Biochemist: The target is the ubiquitin-like protein ATG12: MYFISVNVLLKAAGDAPILKKKKYTLERNKRIAYISTFLSKLIKLESGESIFLYVNQSFAPALDSEVGSVFDCFGSDGKLVLHYCKSQAWG

The starting binder is a nanobody, numbered sequentially: QVQLQESGGGLVQAGGSLRLSCAASGRTLSNFPMGWFRQAPGTEREFVAAILVSGITPYYADSVKGRFTISIDKAKNTVYLQMNSLKPEDTAVYYCAARDSRTRNVGWQYWGQGTQVTVSS

Folding the sequences together gives this model.
Amino acid sequence: MYFISVNVLLKAAGDAPILKKKKYTLERNKRIAYISTFLSKLIKLESGESIFLYVNQSFAPALDSEVGSVFDCFGSDGKLVLHYCKSQAWG
Amino acid sequence: QVQLQESGGGLVQAGGSLRLSCAASGRTLSNFPMGWFRQAPGTEREFVAAILVSGITPYYADSVKGRFTISIDKAKNTVYLQMNSLKPEDTAVYYCAARDSRTRNVGWQYWGQGTQVTVSS
Repeated sequence: MYFISVNVLLKAAGDAPILKKKKYTLERNKRIAYISTFLSKLIKLESGESIFLYVNQSFAPALDSEVGSVFDCFGSDGKLVLHYCKSQAWG
Repeated sequence: QVQLQESGGGLVQAGGSLRLSCAASGRTLSNFPMGWFRQAPGTEREFVAAILVSGITPYYADSVKGRFTISIDKAKNTVYLQMNSLKPEDTAVYYCAARDSRTRNVGWQYWGQGTQVTVSS
């Protein structure tokens, strides 16, 4: 037996709207871009707006990275916490 | 248990390079994500780079992307951080860290003693 899915917690940062549902379960092989696209639709971004995803507000994982690989390195409490915002934040 | 020992720190002029090494003992690293963190006086420890050993997948803090490269030599149980184009703001104690990815409830569990990197202008 092996796990093929990971739990993701999406937290709003900066100017992004807070979601009612924040916890999601995704197949390991989904890419970060999948989450970005999902969020863009869910919060109804306007043309020319972008959503940015950050791990621990330290870095943006590559859009082609597997969510499972990011989870293996940065997951805690059985979940991967990703912050999303509408503008790039540099600390 | 895993024991980590950093080496390779020192004094270097801005624009220069250093390579840090982290030797692991106690267990094989085949299932352990490995990483580097740094801490300057009066600041919180911050993430620098990590590598997922099984997939050889690197991750970098935005502040070091394009300048630093993390790598691993599985045969030597050693992780490296190649630091190029160093800036004074890179001055910090650099810590090697490891975690067991099969343990879903904890963060980075194993830490070295640290090695000082000082970048002069």

Structural biologist: Every structure and binding outcome here is computed, not measured.

Biochemist: The binder's S101 lies against target D72, while its R104 touches target F71 and makes a backbone hydrogen bond with G78. Would ordering S101D with R104D give me a better binder?

Structural biologist: No, a worse one is predicted, with no reliable pose. Both mutations bring negative charge toward the target's acidic D72 and D77, so repulsion is plausible.

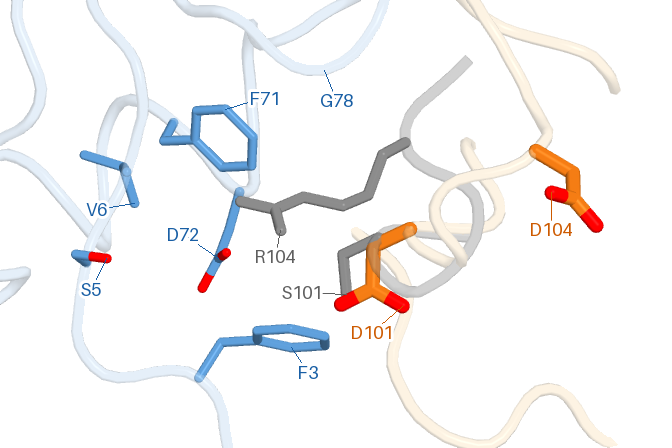
R104D and S101D overlaid on the parent pose near target F71, D72 and G78, with old side chains gray, new ones orange and target residues blue. Dashes in these pictures mark polar contacts in a single prediction; the text goes by what most predictions agree on, which may be fewer bonds.

Biochemist: Is P33L with Y59E and R99K an upgrade? Binder P33 touches target C73, Y59 covers target F59, V70, C73 and F74, and R99 hydrogen-bonds to the target backbone at C73 and G75.

Structural biologist: No, a predicted downgrade, and the docking is uncertain. Glutamate probably suits that hydrophobic patch poorly, though any of the three could be responsible.

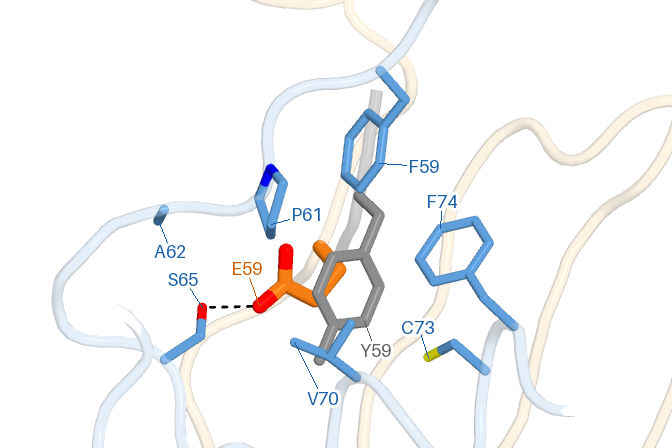
Y59E near target F59, V70, C73 and F74.

Biochemist: Binder A50 grazes target F74, and R104 meets F71 and G78. Is the A50S, R104Y mutant stronger or weaker than the parent sequence?

Structural biologist: Weaker, by prediction, with no dependable placement. A hydroxyl beside the target's F74 may be unwelcome, but I can't separate the two mutations.

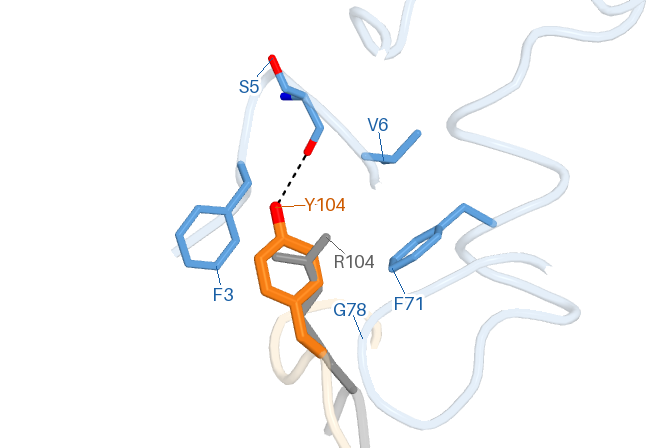
R104Y near target F3, F71 and G78.

Biochemist: Would P33A with T57I bind better or worse? In CDR1, P33 rests on target C73; in CDR2, T57 has no consistent contact.

Structural biologist: Better in the model, so this becomes the parent sequence. A33 still meets C73, and I57 brushes target S69. Binder N105 gains a hydrogen bond to the G78 backbone, while R99 loses its bond to C73. The loops may settle more comfortably, but neither mutation can claim the credit alone.

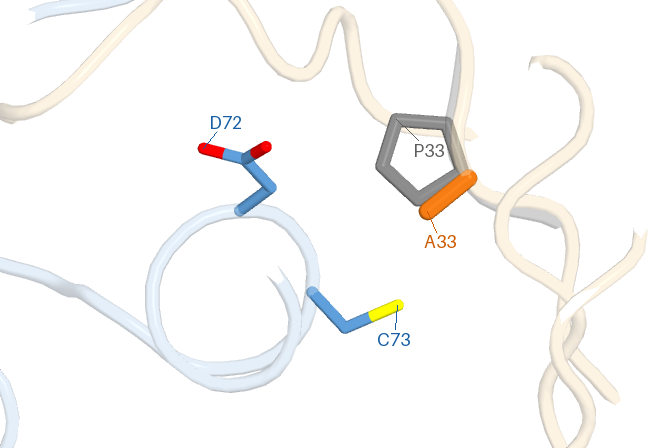
P33A beside target D72 and C73.

Biochemist: Binder L52 sits against target S69, D72 and C73, I57 brushes S69, and R104 touches F3, F71, D77 and G78. Is binding lower or higher after L52V, I57Q and R104Y?

Structural biologist: Much lower, as predicted, with no trustworthy pose. Valine may be too short to fill leucine's place, though that is only one candidate.

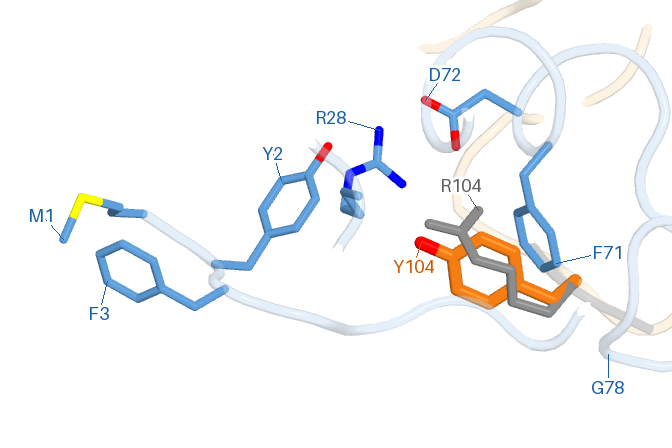
R104Y near target F3, F71 and G78.

Biochemist: Is binding impaired by R104Y alone, given that arginine's packing and its backbone bonds to target D77 and G78?

Structural biologist: No, it's predicted to be preserved; the parent sequence stays. Tyrosine keeps the F3 and F71 packing and the G78 backbone bond, though not the D77 one. Binder R99 regains its C73 bond and N105 loses its G78 bond. Arginine's charge seems dispensable, which points to L52V or I57Q in the previous mutant.

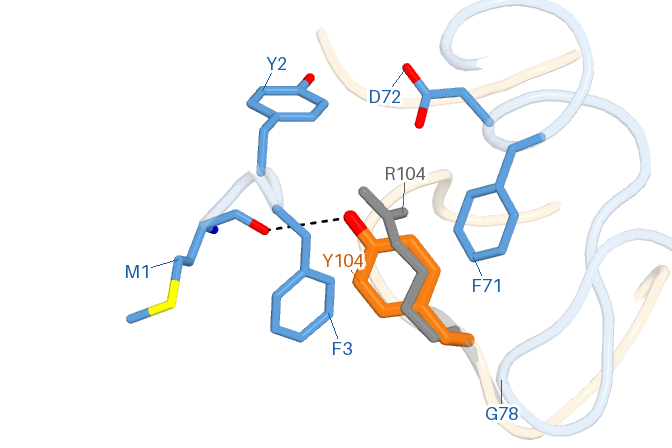
R104Y beside target F3, F71 and G78.

Biochemist: Would ordering L52I with N105Q improve my binder? L52 contacts target S69, D72 and C73, and N105 bonds to the G78 backbone.

Structural biologist: No, a far worse binder is expected, without a convincing pose. Both mutations look conservative, but isoleucine branches nearer the backbone and glutamine reaches farther, so either could spoil a close fit.

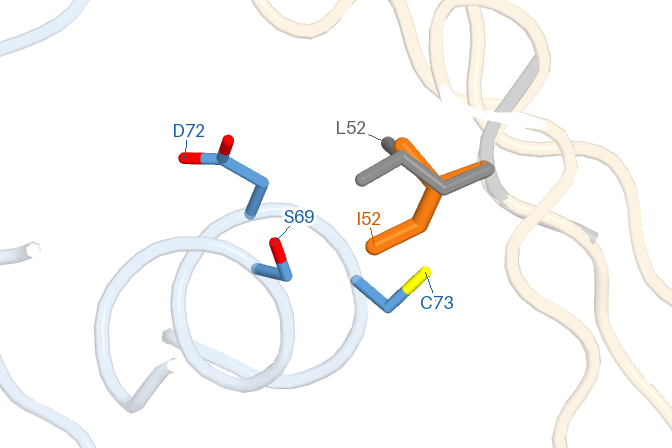
L52I overlaid on the parent pose near target S69, D72 and C73.

Biochemist: Binder R99 touches target C73 and bonds to the D72 and G75 backbone, while S101 lies on D72. Is R99W with S101N an upgrade?

Structural biologist: No, a computed downgrade. The nanobody docks differently, with W99 against target F59, P61, A62 and F74, and N101 touching F59 and bonding to the A60 backbone. Tryptophan probably cannot reproduce arginine's multiple hydrogen bonds.

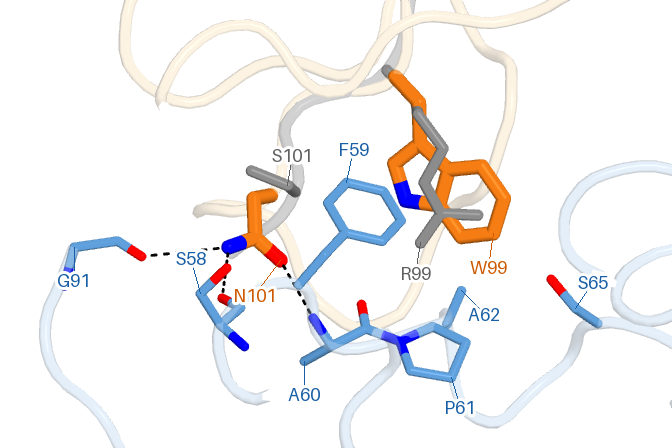
R99W and S101N near target F59, A60, P61 and A62, with the old binder overlaid on the new pose.

Biochemist: Is the Y59L, S101A mutant stronger or weaker? Binder Y59 covers target F59, V70, C73 and F74, and S101 touches D72.

Structural biologist: Neither; it's predicted to bind equivalently, and the parent sequence stands. L59 keeps all those partners except F59, and A101 still meets D72. The pose shifts: binder A33 and L52 leave C73, F37 reaches F74, and backbone bonds to target A60 and A62 replace one to S58. Gains may offset losses.

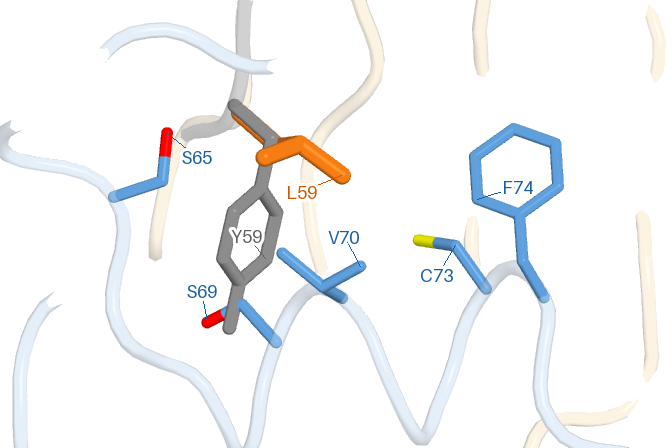
Y59L near target V70, C73 and F74, with the old binder overlaid on the new pose.

Biochemist: Binder A50 now rests on target F74, R99 bonds to D72 and G75, and V106 skims G75 and S76. Would A50V with R99L and V106Y bind better or worse?

Structural biologist: Far worse in the prediction, with no settled pose. Leucine's side chain cannot make hydrogen bonds, and the two enlarged residues might crowd the interface.

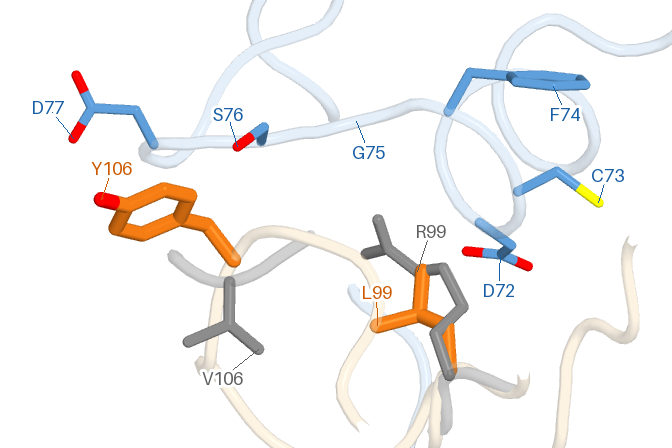
V106Y and R99L overlaid on the parent pose near target D72 through D77.

Biochemist: Is binding lower or higher after I56L, N105Y and W108Y? Binder I56 has no regular partner, N105 bonds to target G78, and W108 just reaches C73.

Structural biologist: Higher, as modelled, and all three carry forward. Y105 lies over target D77 and G78 and makes a backbone bond with D77, while Y108 hydrogen-bonds to the C73 backbone. L56 still lacks a partner, and R99 stops packing against C73. The tyrosines plausibly help by gripping that stretch, although neither is tested alone.

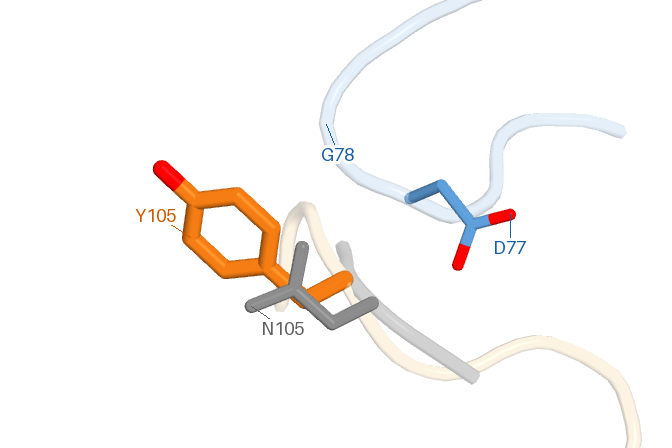
N105Y beside target D77 and G78.

Biochemist: Binder A50 touches target F74, R99 bonds to D72 and G75, and R104 touches F71 and bonds to S5 and G78. Is binding impaired by A50E, R99K and R104Y?

Structural biologist: Yes, severely, the prediction says, and no pose is reliable. R104Y was tolerated in an earlier parent, so I suspect the charge beside F74, or lysine's more limited hydrogen bonding.

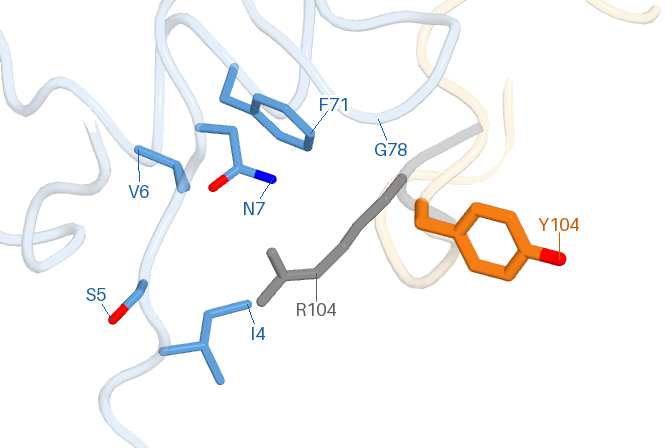
R104Y overlaid on the parent pose near target S5, F71 and G78.

Biochemist: Would ordering S101I give me a better binder? That CDR3 serine lies against target D72.

Structural biologist: Yes, a better one is predicted, and it becomes the parent sequence. I101 has the same partner, so the contacts alone don't explain it. Perhaps the larger nonpolar side chain covers more surface.

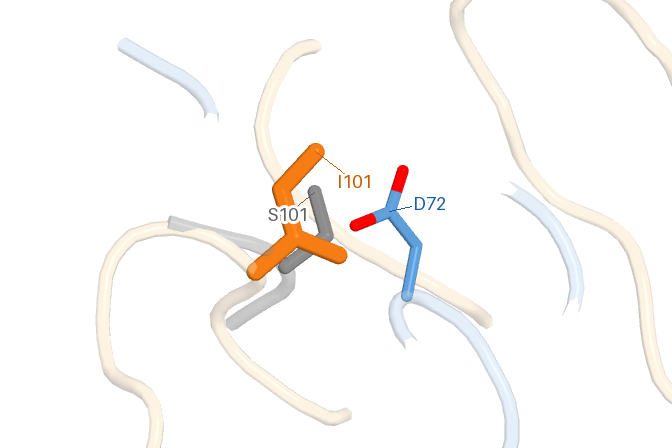
S101I beside target D72.

Biochemist: Is L52M with R99E and R102S an upgrade? Binder L52 meets target S69, D72 and C73, R99 bonds to D72 and G75, and R102 grazes M1 and F3.

Structural biologist: No, a large predicted downgrade, with uncertain docking. Glutamate cannot donate arginine's hydrogen bonds and would bring negative charge near D72. That is my leading guess, although losing L52 may also matter.

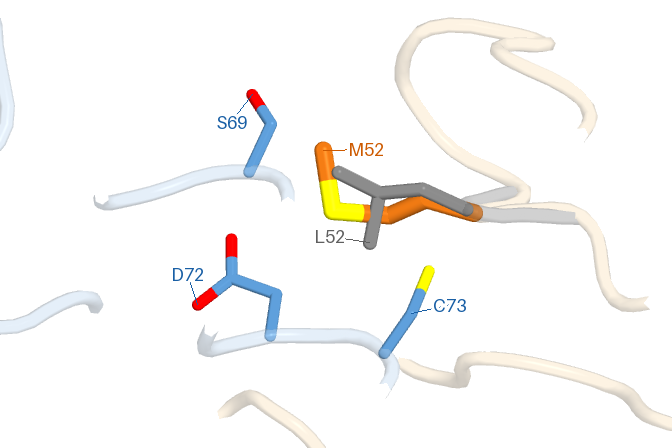
L52M overlaid on the parent pose near target S69, D72 and C73.

Biochemist: Binder G55 in CDR2 makes no lasting contact, and V106 skims target G75. Is the G55K, V106G mutant stronger or weaker?

Structural biologist: Stronger, by prediction, so both are kept. K55 forms a salt bridge with target E66 and a hydrogen bond with S69, which probably outweigh the like charge of nearby R28. G106 only brushes G75 and S76, and binder R104 comes off F71. The lysine is the likelier contributor, but the mutations arrive together.

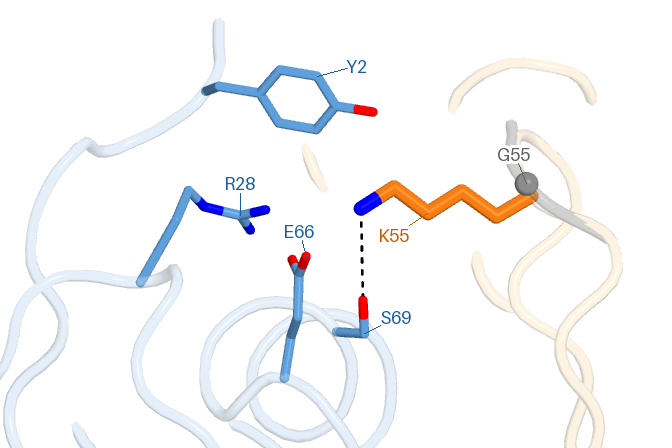
G55K near target R28, E66 and S69.

Biochemist: Would R104V with Y105L bind better or worse? Binder R104 touches target F3 and bonds to S5 and G78, while Y105 covers D77 and G78.

Structural biologist: Worse, according to the model. V104 keeps only the backbone bond with G78, and L105 has no persistent contact. The smaller side chains probably leave this surface uncovered.

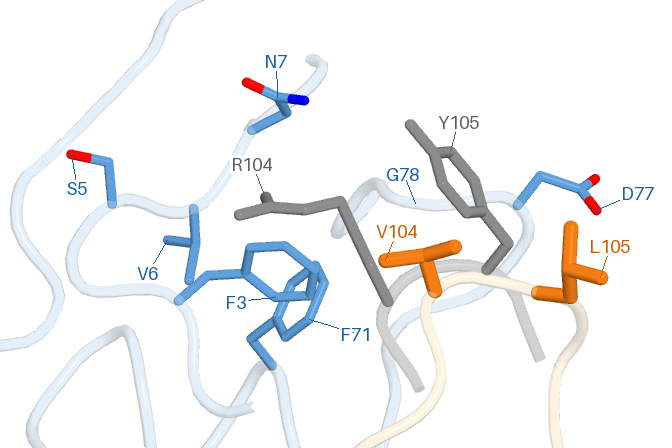
R104V and Y105L near target F3, S5, D77 and G78.

Biochemist: Binder K55 engages target E66 and S69, and R102 grazes M1 and F3. Is binding lower or higher after K55I with R102K?

Structural biologist: Predicted binding is lower. I55 merely brushes S69, while K102 behaves much like the arginine. Losing the salt bridge and hydrogen bond is the likely cost, even with the repulsion from target R28 gone.

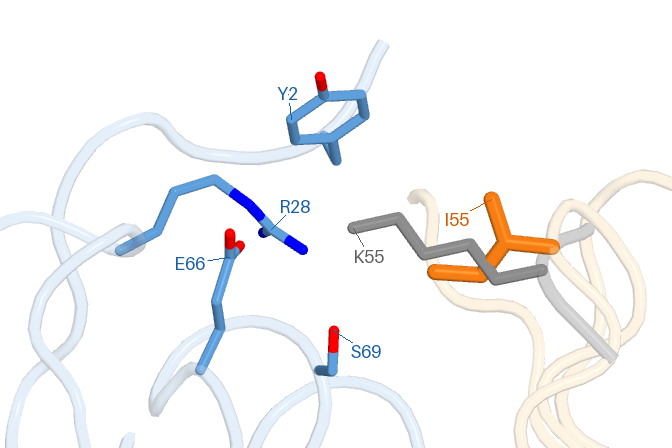
K55I near target R28, E66 and S69.

Biochemist: Is binding impaired by R102V, where the binder's arginine lightly touches target M1 and F3?

Structural biologist: No, it's expected to be preserved, and the parent sequence is unchanged. Valine makes the same glancing contacts. The position seems peripheral, which strengthens the case against K55I in the previous mutant.

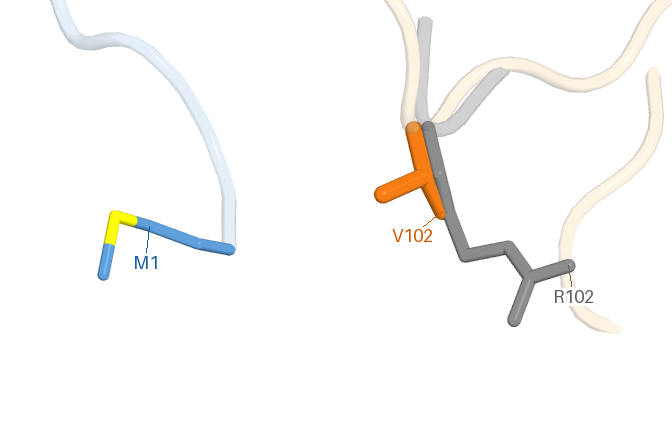
R102V near target M1.

Biochemist: Which design is best overall?

Structural biologist: The one carrying P33A, G55K, I56L, T57I, S101I, N105Y, V106G and W108Y. It has a confidently modelled interface and is predicted to bind far better than the starting nanobody: QVQLQESGGGLVQAGGSLRLSCAASGRTLSNFAMGWFRQAPGTEREFVAAILVSKLIPYYADSVKGRFTISIDKAKNTVYLQMNSLKPEDTAVYYCAARDIRTRYGGYQYWGQGTQVTVSS

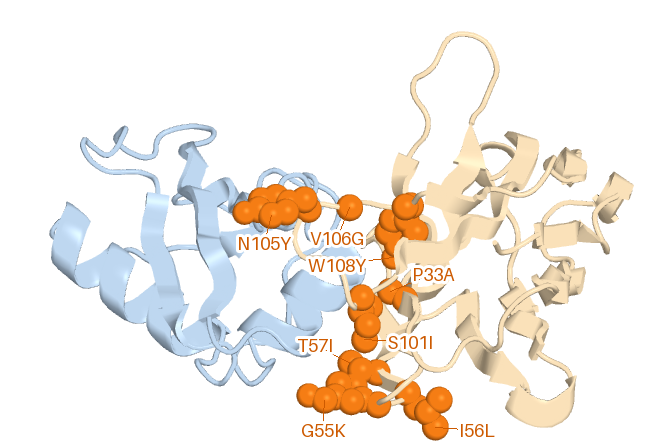
The whole final complex, with the target pale blue, the binder pale orange and side chains that differ from the start as orange spheres.

Biochemist: What does this target want from a binder?

Structural biologist: The predictions favor nonpolar cover over target F59, V70, C73 and F74, supplied by binder A33, F47, A50, L52 and Y59, with isoleucine at 101 against target D72. They also favor hydrogen bonds to the target backbone, from binder R99 to D72 and G75, Y108 to C73, R104 to S5 and G78, Y105 to D77, and D62 to S58. Large side chains suit binder positions 104 and 105, and lysine at 55 suits target E66 and S69. Binder position 102 appears permissive.

They disfavor acidic residues facing the hydrophobic patch or target D72, and smaller aliphatic residues at 104 and 105 together. Every mutant replacing binder A50, L52 or R99 is predicted to be worse, always alongside other mutations, so the cautious course is to keep all three.